Client: What is the target?

Consultant: It is large ribosomal subunit protein uL10 from Malacoplasma penetrans, possibly just one domain of it.

Client: The target sequence is: MKKIIQFKDNLSSEISEQIKSSKSFIIFEYLGLDAATITKLRKDLFKTGSKLLVLKNNILRRALEKANIKEFGDLVGPNAIVWGTEDEIAPLKEVFNLTKDNECIKIKGSYVEGTFLDAQKTMSIASLPNREGLYSMLLSCLTGPIRGVLYALKAVSETKN

The starting design, a 63-residue minibinder, is: GSSERRLLRNLVDAVTSGDEDEFKSTAKRFISSGEPDLVYEFIDLLEFDDQQTELRKIVEKLA

The predicted pose of the binder on its target:
């Protein structure tokens, strides 16, 4: 019994450390989502350097507390967390894409590079074009003399996903 | 201690990546140290029924 309590605390600490070292993470409620969809999401996320974990809320809540993250409040319903260490937006985009075909998913919020985004802001950021589209939008904001150089940089940056 | 923390990290990494071989390897270490209950507790904390069922089958074959 005492070993299990310590084990749960160690798990909370491990998750806390992983989310603190992440570039971003997102929490969503998945009530009604089937196992095949979650398994596919986990595999797709791993290919992009992201991780998905479905934990009991007590453990997830404690991990957030240990990371000094308080913006999610009381987590209700069954929740999953996705985090990534390689791409700031990939976790958010993959979960957002899932919401298009799965009404049961409710985004609770996210953190991107240490900044909390509520559910609405999370969806706004996640809906931005892919990395290629982001660079195209940046290029469209620049005026004449500089655009030629940046098109060359755009081609190079597309290999960094 | 730190050995248990590293093994726990390995469990988390295995589950999040879907790496069945890593999960088996780490679960074997818990079992050989006399702590199979901790692996079952880890599985119970994952909350997703189909994943729990699959992982329990793996651990039962190791016992």
């Amino acid at each position: 019994m005492k070993k299990i309590i310590q084990f749960k605390d160690n798990l909370s600490s491990e998750i806390s450390e992983q989310i603190k070292s992440s570039k971003s993470f997102i929490i969503f409620e998945y009530l009604g989502l089937d196992a095949a969809t979650i398994t596919k999401l986990r595999k797709d996320l791993f290919k992009t350097g992201s991780k998905l974990l479905v934990l009991k809320n007590n453990i997830l809540r404690r991990a957030l507390e240990k990371a000094n993250i308080k913006e999610f409040g009381d987590l209700v319903g069954p929740n999953a967390i996705v985090w990534g260490t390689e791409d700031e937006i990939a976790p958010l985009k993959e979960v957002f894409n899932l919401t298009k075909d799965n009404e049961c998913i409710k985004i609770k919020g996210s953190y991107v590079e240490g900044t909390f985004l509520d559910a609405q802001k999370t969806m706004s950021i996640a809906s931005l074009p892919n990395r290629e589209g982001l660079y195209s939008m940046l290029l469209s904001c620049l005026t004449g003399p500089i655009r030629g150089v940046l098109y060359a940089l755009k081609a190079v940056s597309e290999t960094k996903n | 201690g730190s050995s248990e923390r590293r093994l726990l990290r390995n469990l988390v990494d295995a589950v999040t990546s879907g790496d069945e071989d890593e999960f088996k390897s780490t679960a074997k270490r818990f079992i050989s140290s006399g702590e199979p209950d901790l692996v079952y507790e880890f599985i119970d904390l994952l909350e997703f029924d189909d994943q729990q069922t699959e992982l329990r089958k793996i651990v039962e074959k190791l016992a």

Where is the site?

Consultant: It runs from the target's first helix, around Phe7, Leu11 and Glu14, across a strand bearing Lys51 to Leu55, to a patch near Tyr30 and Ala35. Every structure and binding outcome here is computed rather than measured. Each variant is compared with the template, meaning the best design so far, and swaps always refer to binder residues.

Client: What does p.Val12Lys do?

Consultant: It brings a large predicted loss. Val12, in the binder's first helix, rests against target Ile15, whereas with lysine no reliable complex emerges. A long, charged side chain probably suits this hydrophobic spot poorly.

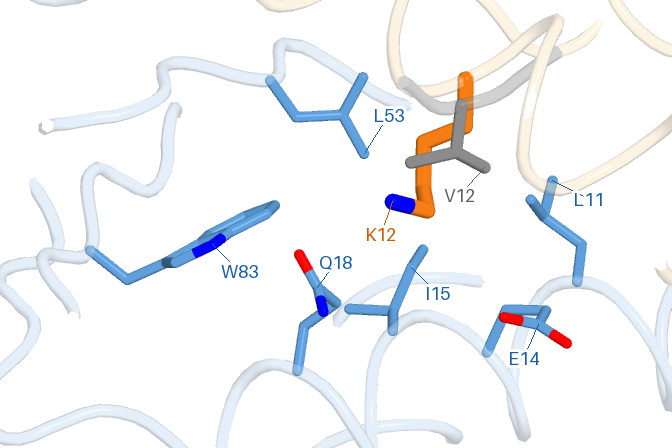
The p.Val12Lys swap near target Leu11, Ile15 and Trp83, with the old side chain gray, the new one orange and target residues blue. Each close-up shows one of several predicted models, with close polar atoms joined by dashes; the text follows the consensus of the predictions, so the two can differ.

Client: And next door, p.Leu11Lys?

Consultant: Predicted binding is sharply reduced, and the binder's placement becomes uncertain. Its Leu11 has no consistent target contact, so lost contacts don't explain this. The leucine may support the binder's own fold.

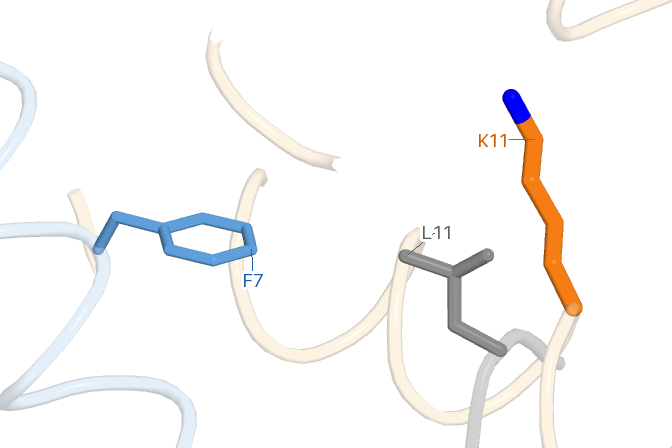
The p.Leu11Lys variant overlaid on the template's pose, beside target Phe7.

Client: How about p.Arg9Asn/p.Phe42Asp?

Consultant: The pair ranks far lower, with no dependable binding arrangement. In the template, Arg9 forms a salt bridge with target Glu14, while Phe42, in the third helix, lies against target Phe7 and Leu11. Asparagine lacks the positive charge and aspartate puts a charge against hydrophobic groups, so either could be responsible.

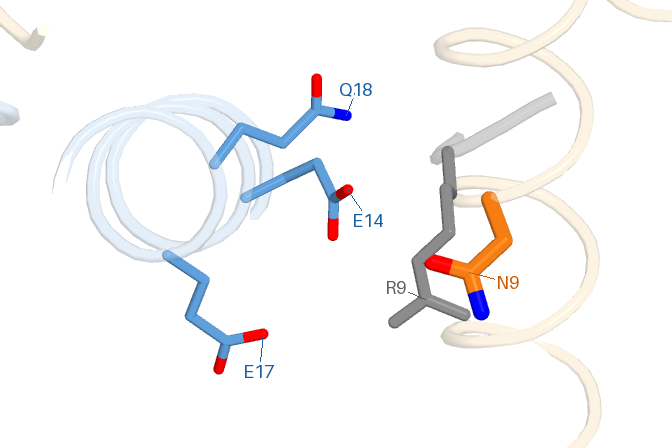
The p.Arg9Asn swap overlaid on the template's pose, near target Glu14, Glu17 and Gln18.

Client: What happens with p.Asp13Gln?

Consultant: Predicted binding is essentially unchanged. The salt bridge from this first-helix position to target Lys51 becomes a hydrogen bond, which suggests a neutral polar partner is enough. The template keeps aspartate.

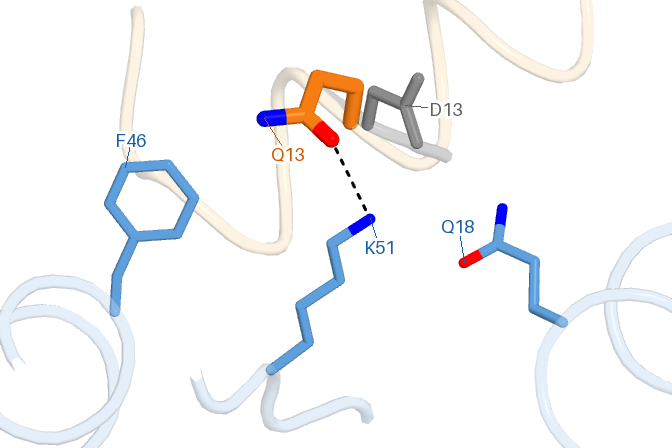
The p.Asp13Gln swap with target Gln18, Phe46 and Lys51.

Client: What about p.Glu47Phe, in the loop after the third helix?

Consultant: It is predicted to be harmful. Glutamate lies along target Lys56, whereas phenylalanine only grazes target Val54, and binder Asp50 loses touch with target Ala35. The ring apparently finds no pocket to make up for removing an acid beside a lysine.

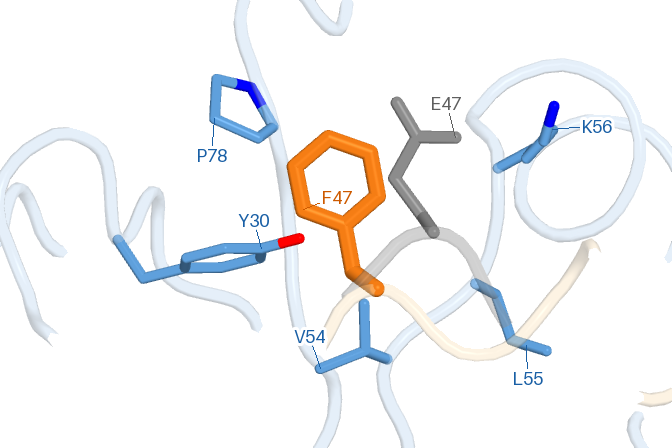
The p.Glu47Phe swap with target Tyr30, Val54, Leu55 and Lys56.

Client: How does p.Leu8Ile fare?

Consultant: Predicted binding is improved, and this becomes the template. Isoleucine keeps leucine's contacts with target Phe7, Asn10 and Leu11 and also reaches Glu14. Binder Glu4 gains a hydrogen bond to target Asn10, and binder Asp49 a salt bridge to target Arg42, though some side-chain packing elsewhere is lost. Branching closer to the backbone may seat the two first helices together better.

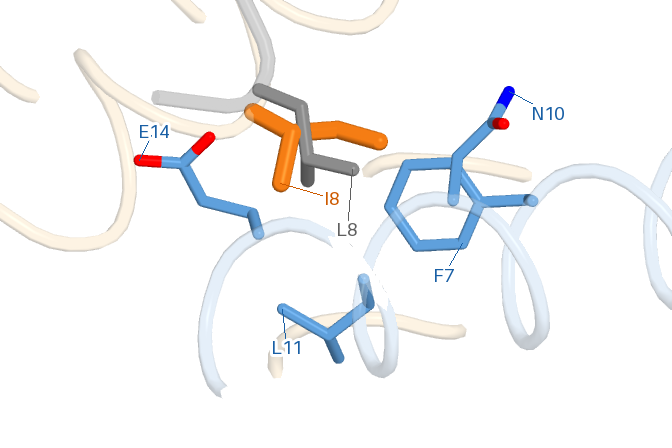
The p.Leu8Ile swap with target Phe7, Asn10, Leu11 and Glu14.

Client: And p.Leu11Gln/p.Asp13Glu?

Consultant: Together they give a large predicted loss. Glu13 preserves the salt bridge to target Lys51, and Gln11 gives up only leucine's faint contact with target Phe7. Farther away, binder Asp49 and Gln51 let go of target Arg42. Given the earlier lysine result, I suspect position 11 needs to be hydrophobic, but the swaps aren't separated here.

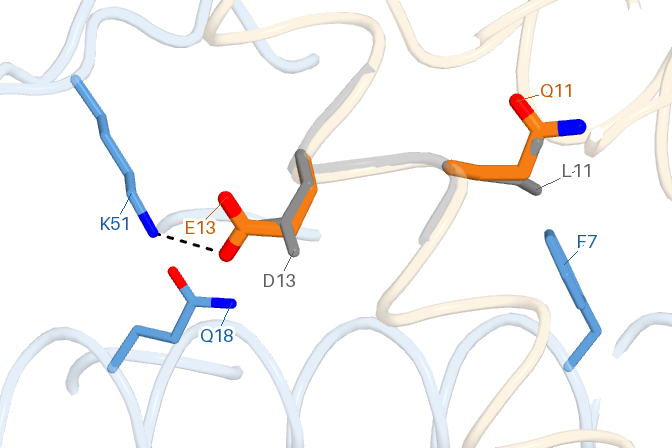
The p.Leu11Gln/p.Asp13Glu swaps with target Phe7, Gln18 and Lys51.

Client: What does p.Phe42Arg do?

Consultant: It is predicted to be very harmful. Arginine still touches target Phe7 but not Leu11, and the binder shifts. Its Arg5 loses a hydrogen bond to the backbone of target Ser13, and its Thr16 leaves target Leu53. A flexible, charged group seems a poor replacement for the ring in this hydrophobic patch.

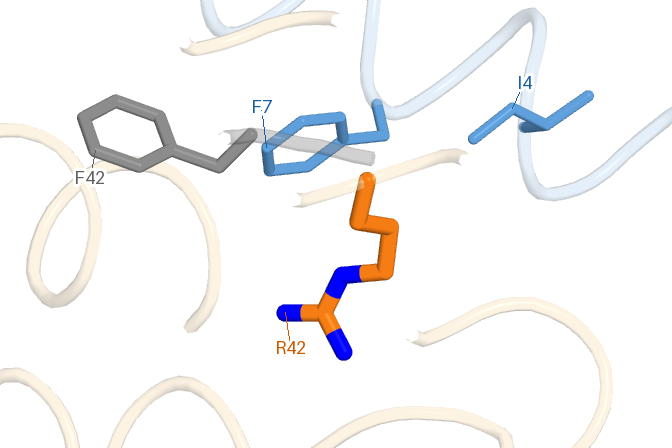
The p.Phe42Arg swap near target Ile4 and Phe7, with the old binder overlaid on the new pose.

Client: What about p.Gln51Pro, in the fourth helix?

Consultant: That ranks far lower. Gln51 leans against target Arg42, and the proline variant has no trustworthy placement. Proline cannot donate a backbone hydrogen bond and restricts the chain, so it may distort this end of the binder.

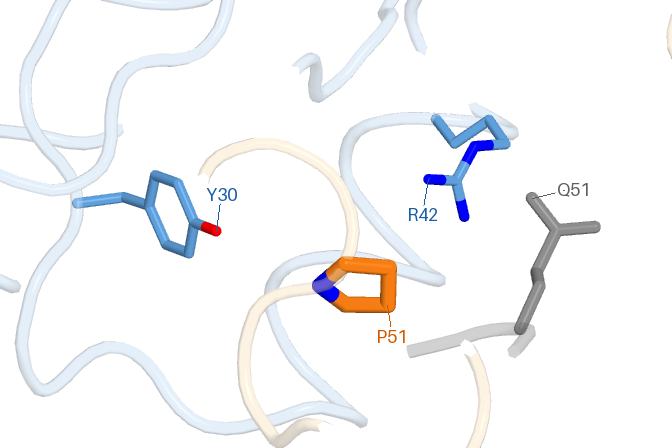
The p.Gln51Pro variant overlaid on the template's pose, near target Tyr30 and Arg42.

Client: How does p.Phe42Tyr compare?

Consultant: Predicted binding is reduced. Tyrosine keeps the contacts with target Phe7 and Leu11, and binder Phe48 gains target Ala35 and Ile38, but the links from binder Asp49 and Gln51 to target Arg42 disappear. The added hydroxyl may be awkward in nonpolar surroundings.

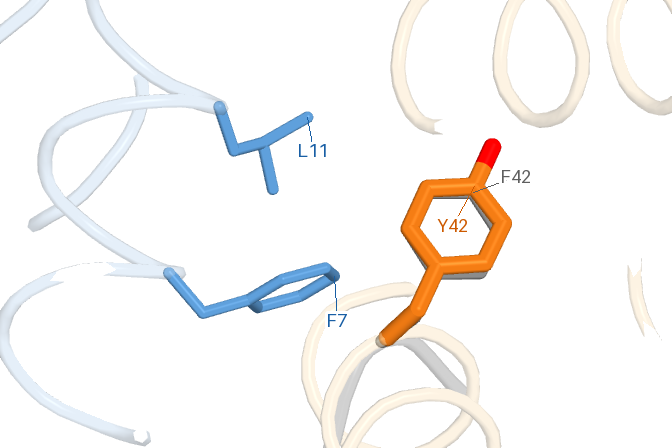
The p.Phe42Tyr swap with target Phe7 and Leu11.

Client: And p.Phe42Trp?

Consultant: The predicted loss is large. Tryptophan also meets target Phe7 and Leu11, and again the links to target Arg42 go. The bulkier ring plausibly disturbs how the rest of the binder sits.

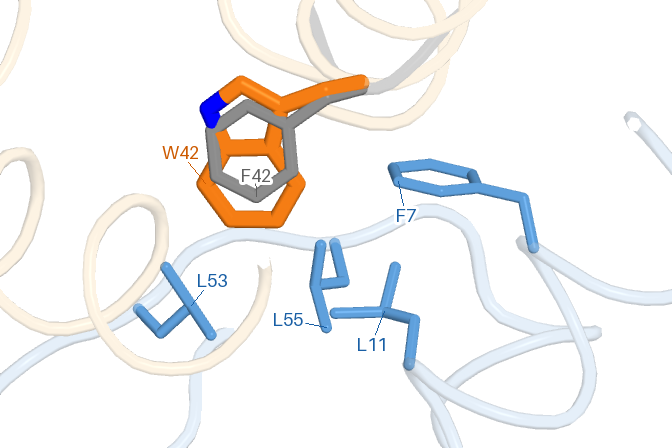
The p.Phe42Trp swap with target Phe7, Leu11, Leu53 and Leu55.

Client: What about p.Phe42Leu?

Consultant: It ranks far lower too. Leucine touches the same target residues, while binder Gln51 loses target Arg42, which hardly explains so large a drop. Across this series, I infer that phenylalanine's size and flat, nonpolar shape matter, with tyrosine the nearest and least costly substitute.

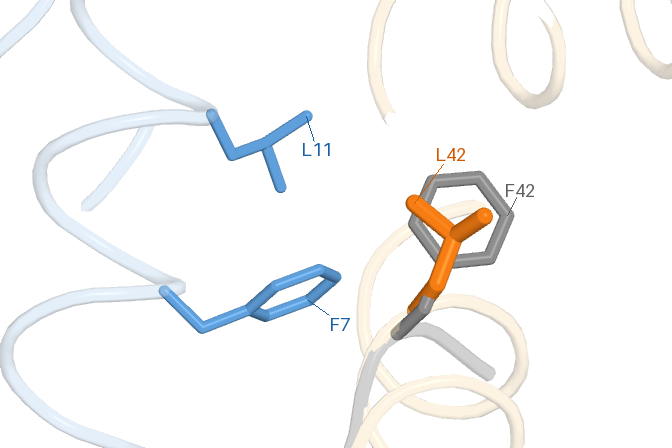
The p.Phe42Leu swap with target Phe7 and Leu11.

Client: What comes of p.Leu45Gln/p.Glu47Asp?

Consultant: The pair is predicted to be helpful and becomes the template. At the end of the third helix, Gln45 trades contact with target Lys8 for Leu11, keeping Ile59 and a backbone hydrogen bond with Lys56. Asp47 retains its links to target Tyr30 and Lys56, adding contact with Leu55 and a backbone hydrogen bond with Val54. Binder Asp44 also gains a hydrogen bond to target Lys56, though salt bridges to target Lys8 and Arg42 are lost. The loop may fit the target strand more closely, but neither swap can be credited alone.

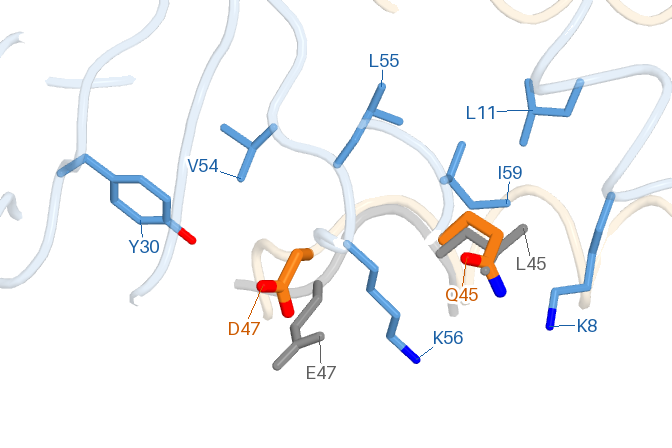
The p.Leu45Gln/p.Glu47Asp swaps with target Leu11, Tyr30, Val54, Leu55, Lys56 and Ile59.

Client: How does p.Ile8Met do?

Consultant: It ranks lower. Methionine reaches the same target Phe7, Asn10, Leu11 and Glu14, but binder Glu4 loses target Phe7 and its hydrogen bond to Asn10, and binder Arg5 also leaves Asn10. The more compact, rigid isoleucine may position those neighbors better.

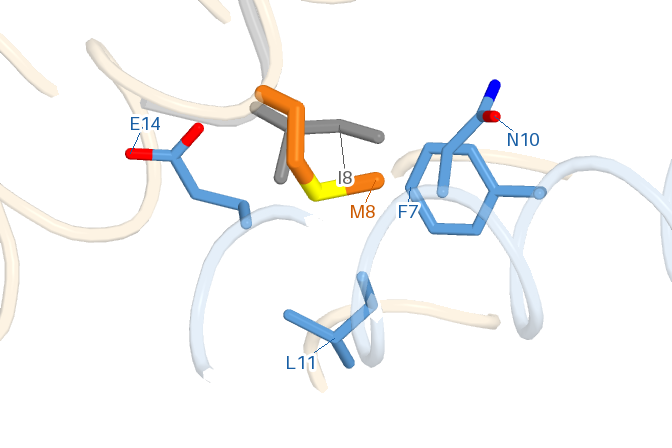
The p.Ile8Met swap with target Phe7, Asn10, Leu11 and Glu14.

Client: And p.Asp50Glu, in the fourth helix?

Consultant: This is predicted to be harmless, with no clear gain, so aspartate stays. Both acids touch target Ala35, and there seems to be room for the extra length.

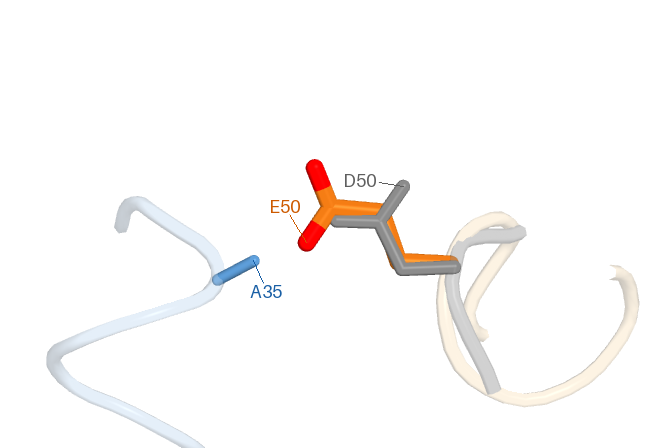
The p.Asp50Glu swap with target Ala35.

Client: What about p.Thr16Phe/p.Gln45Ala?

Consultant: Predicted binding is greatly reduced. Phe16, in the first helix, keeps threonine's contacts with target Lys51 and Leu53 and adds Phe46, Leu52 and Trp83. However, binder Val12 loses target Trp83, and binder Asp13 loses its salt bridge to Lys51. Ala45 keeps the backbone bond to target Lys56 but no longer reaches Leu11 or Ile59. Crowding at 16, a gap at 45, or both could outweigh the added contacts.

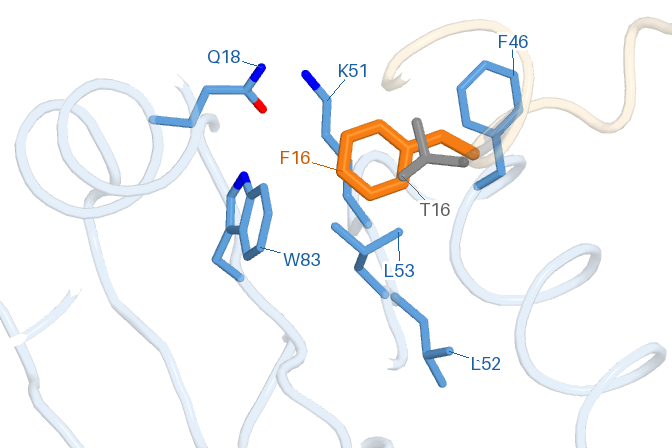
The p.Thr16Phe swap with target Phe46, Lys51, Leu52, Leu53 and Trp83.

Client: What does p.Val12Ile do?

Consultant: It leaves predicted binding about unchanged, and valine stays. Isoleucine keeps contact with target Trp83 and exchanges Ile15 for Glu14. Set beside the lysine result, this suggests the spot accepts slightly more bulk if it remains hydrophobic.

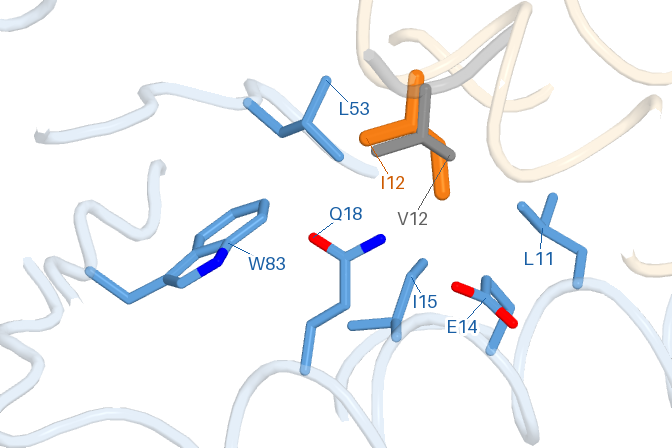
The p.Val12Ile swap with target Glu14, Ile15 and Trp83.

Client: How about p.Phe30Ala/p.Leu38His?

Consultant: That is a predicted loss. In the second helix, alanine no longer reaches target Phe7 as phenylalanine does. In the third, histidine keeps target Phe7 but drops leucine's contact with Ile4. Both swaps thin the hydrophobic cover on this target helix, a likely cause, though their shares are unknown.

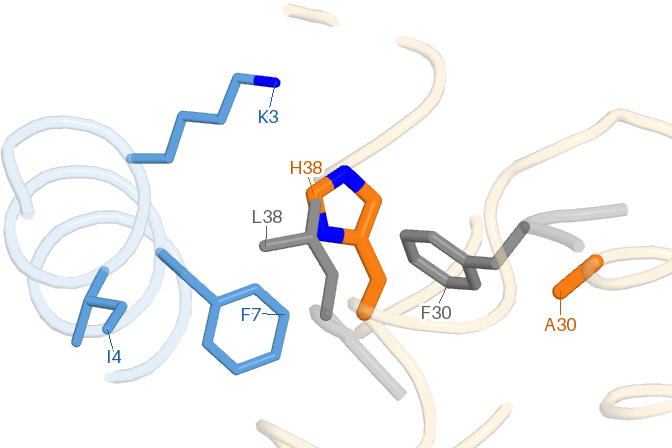
The p.Phe30Ala/p.Leu38His swaps with target Lys3, Ile4 and Phe7.

Client: And p.Glu4Ala/p.Phe48Lys?

Consultant: This variant ranks lower. Ala4 only brushes target Asn10, giving up glutamate's hydrogen bond there and its contact with target Phe7. In the binder's loop, Lys48 keeps target Tyr30 and Ile38 and hydrogen-bonds to the backbone of Leu33, but loses the ring's contacts with Ala35 and Val54. The new bond apparently doesn't repay those losses, and either swap may contribute.

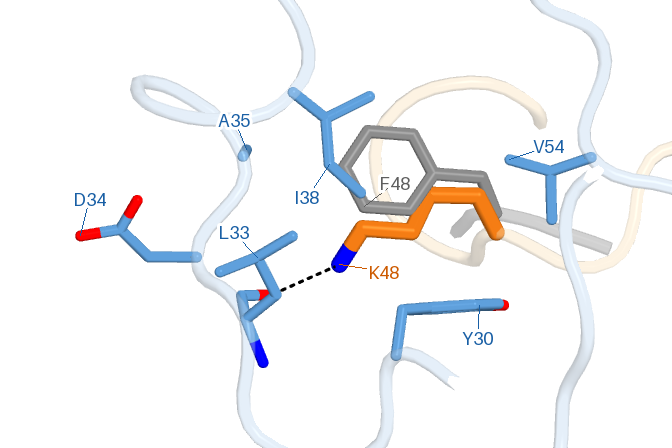
The p.Phe48Lys swap with target Tyr30, Leu33, Ala35, Ile38 and Val54.

Client: Which design is best overall?

Consultant: The one carrying p.Leu8Ile/p.Leu45Gln/p.Glu47Asp. It ranks far higher than the start in predicted binding, and its interface is modelled with confidence.

Its sequence is: GSSERRLIRNLVDAVTSGDEDEFKSTAKRFISSGEPDLVYEFIDQLDFDDQQTELRKIVEKLA

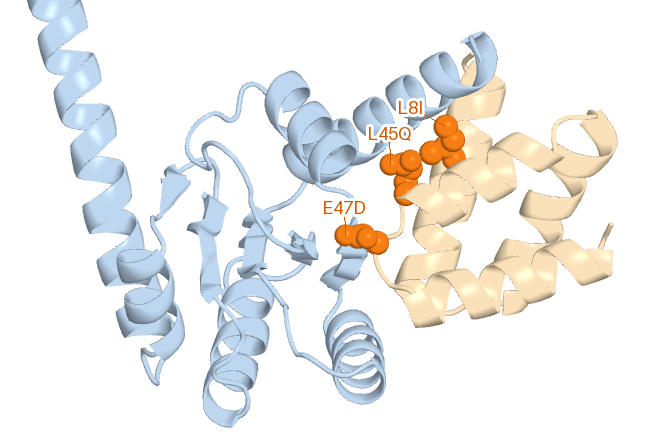
The whole final complex, with the target pale blue, the binder pale orange and side chains that differ from the start as orange spheres.

Client: So what does this target want from a binder?

Consultant: The predictions favor well-fitted hydrophobic side chains against the target's first helix, around Phe7, Leu11 and Ile15. On the binder, that means phenylalanine at 42, isoleucine at 8, and valine or isoleucine at 12. Leu11 also looks worth keeping, perhaps for the fold. Binder Phe30 and Leu38 add cover, and Phe48 meets the target's Tyr30 patch, though these three are only changed in paired swaps.

Along the target's Val54 to Lys56 stretch, the predictions favor binder Gln45 with Asp47, a combination that makes backbone hydrogen bonds. Polar partners complete the modelled interface: binder Glu4 for target Asn10, Arg5 and Arg9 for target Glu14, and aspartate or glutamine at 13 for target Lys51. Position 50 accepts either acid.

They disfavor lysine at binder positions 11 and 12, methionine at 8, phenylalanine at 47, proline at 51 and every replacement tried at 42. Extra bulk at 16 is also suspect, though it is seen only alongside a smaller side chain at 45.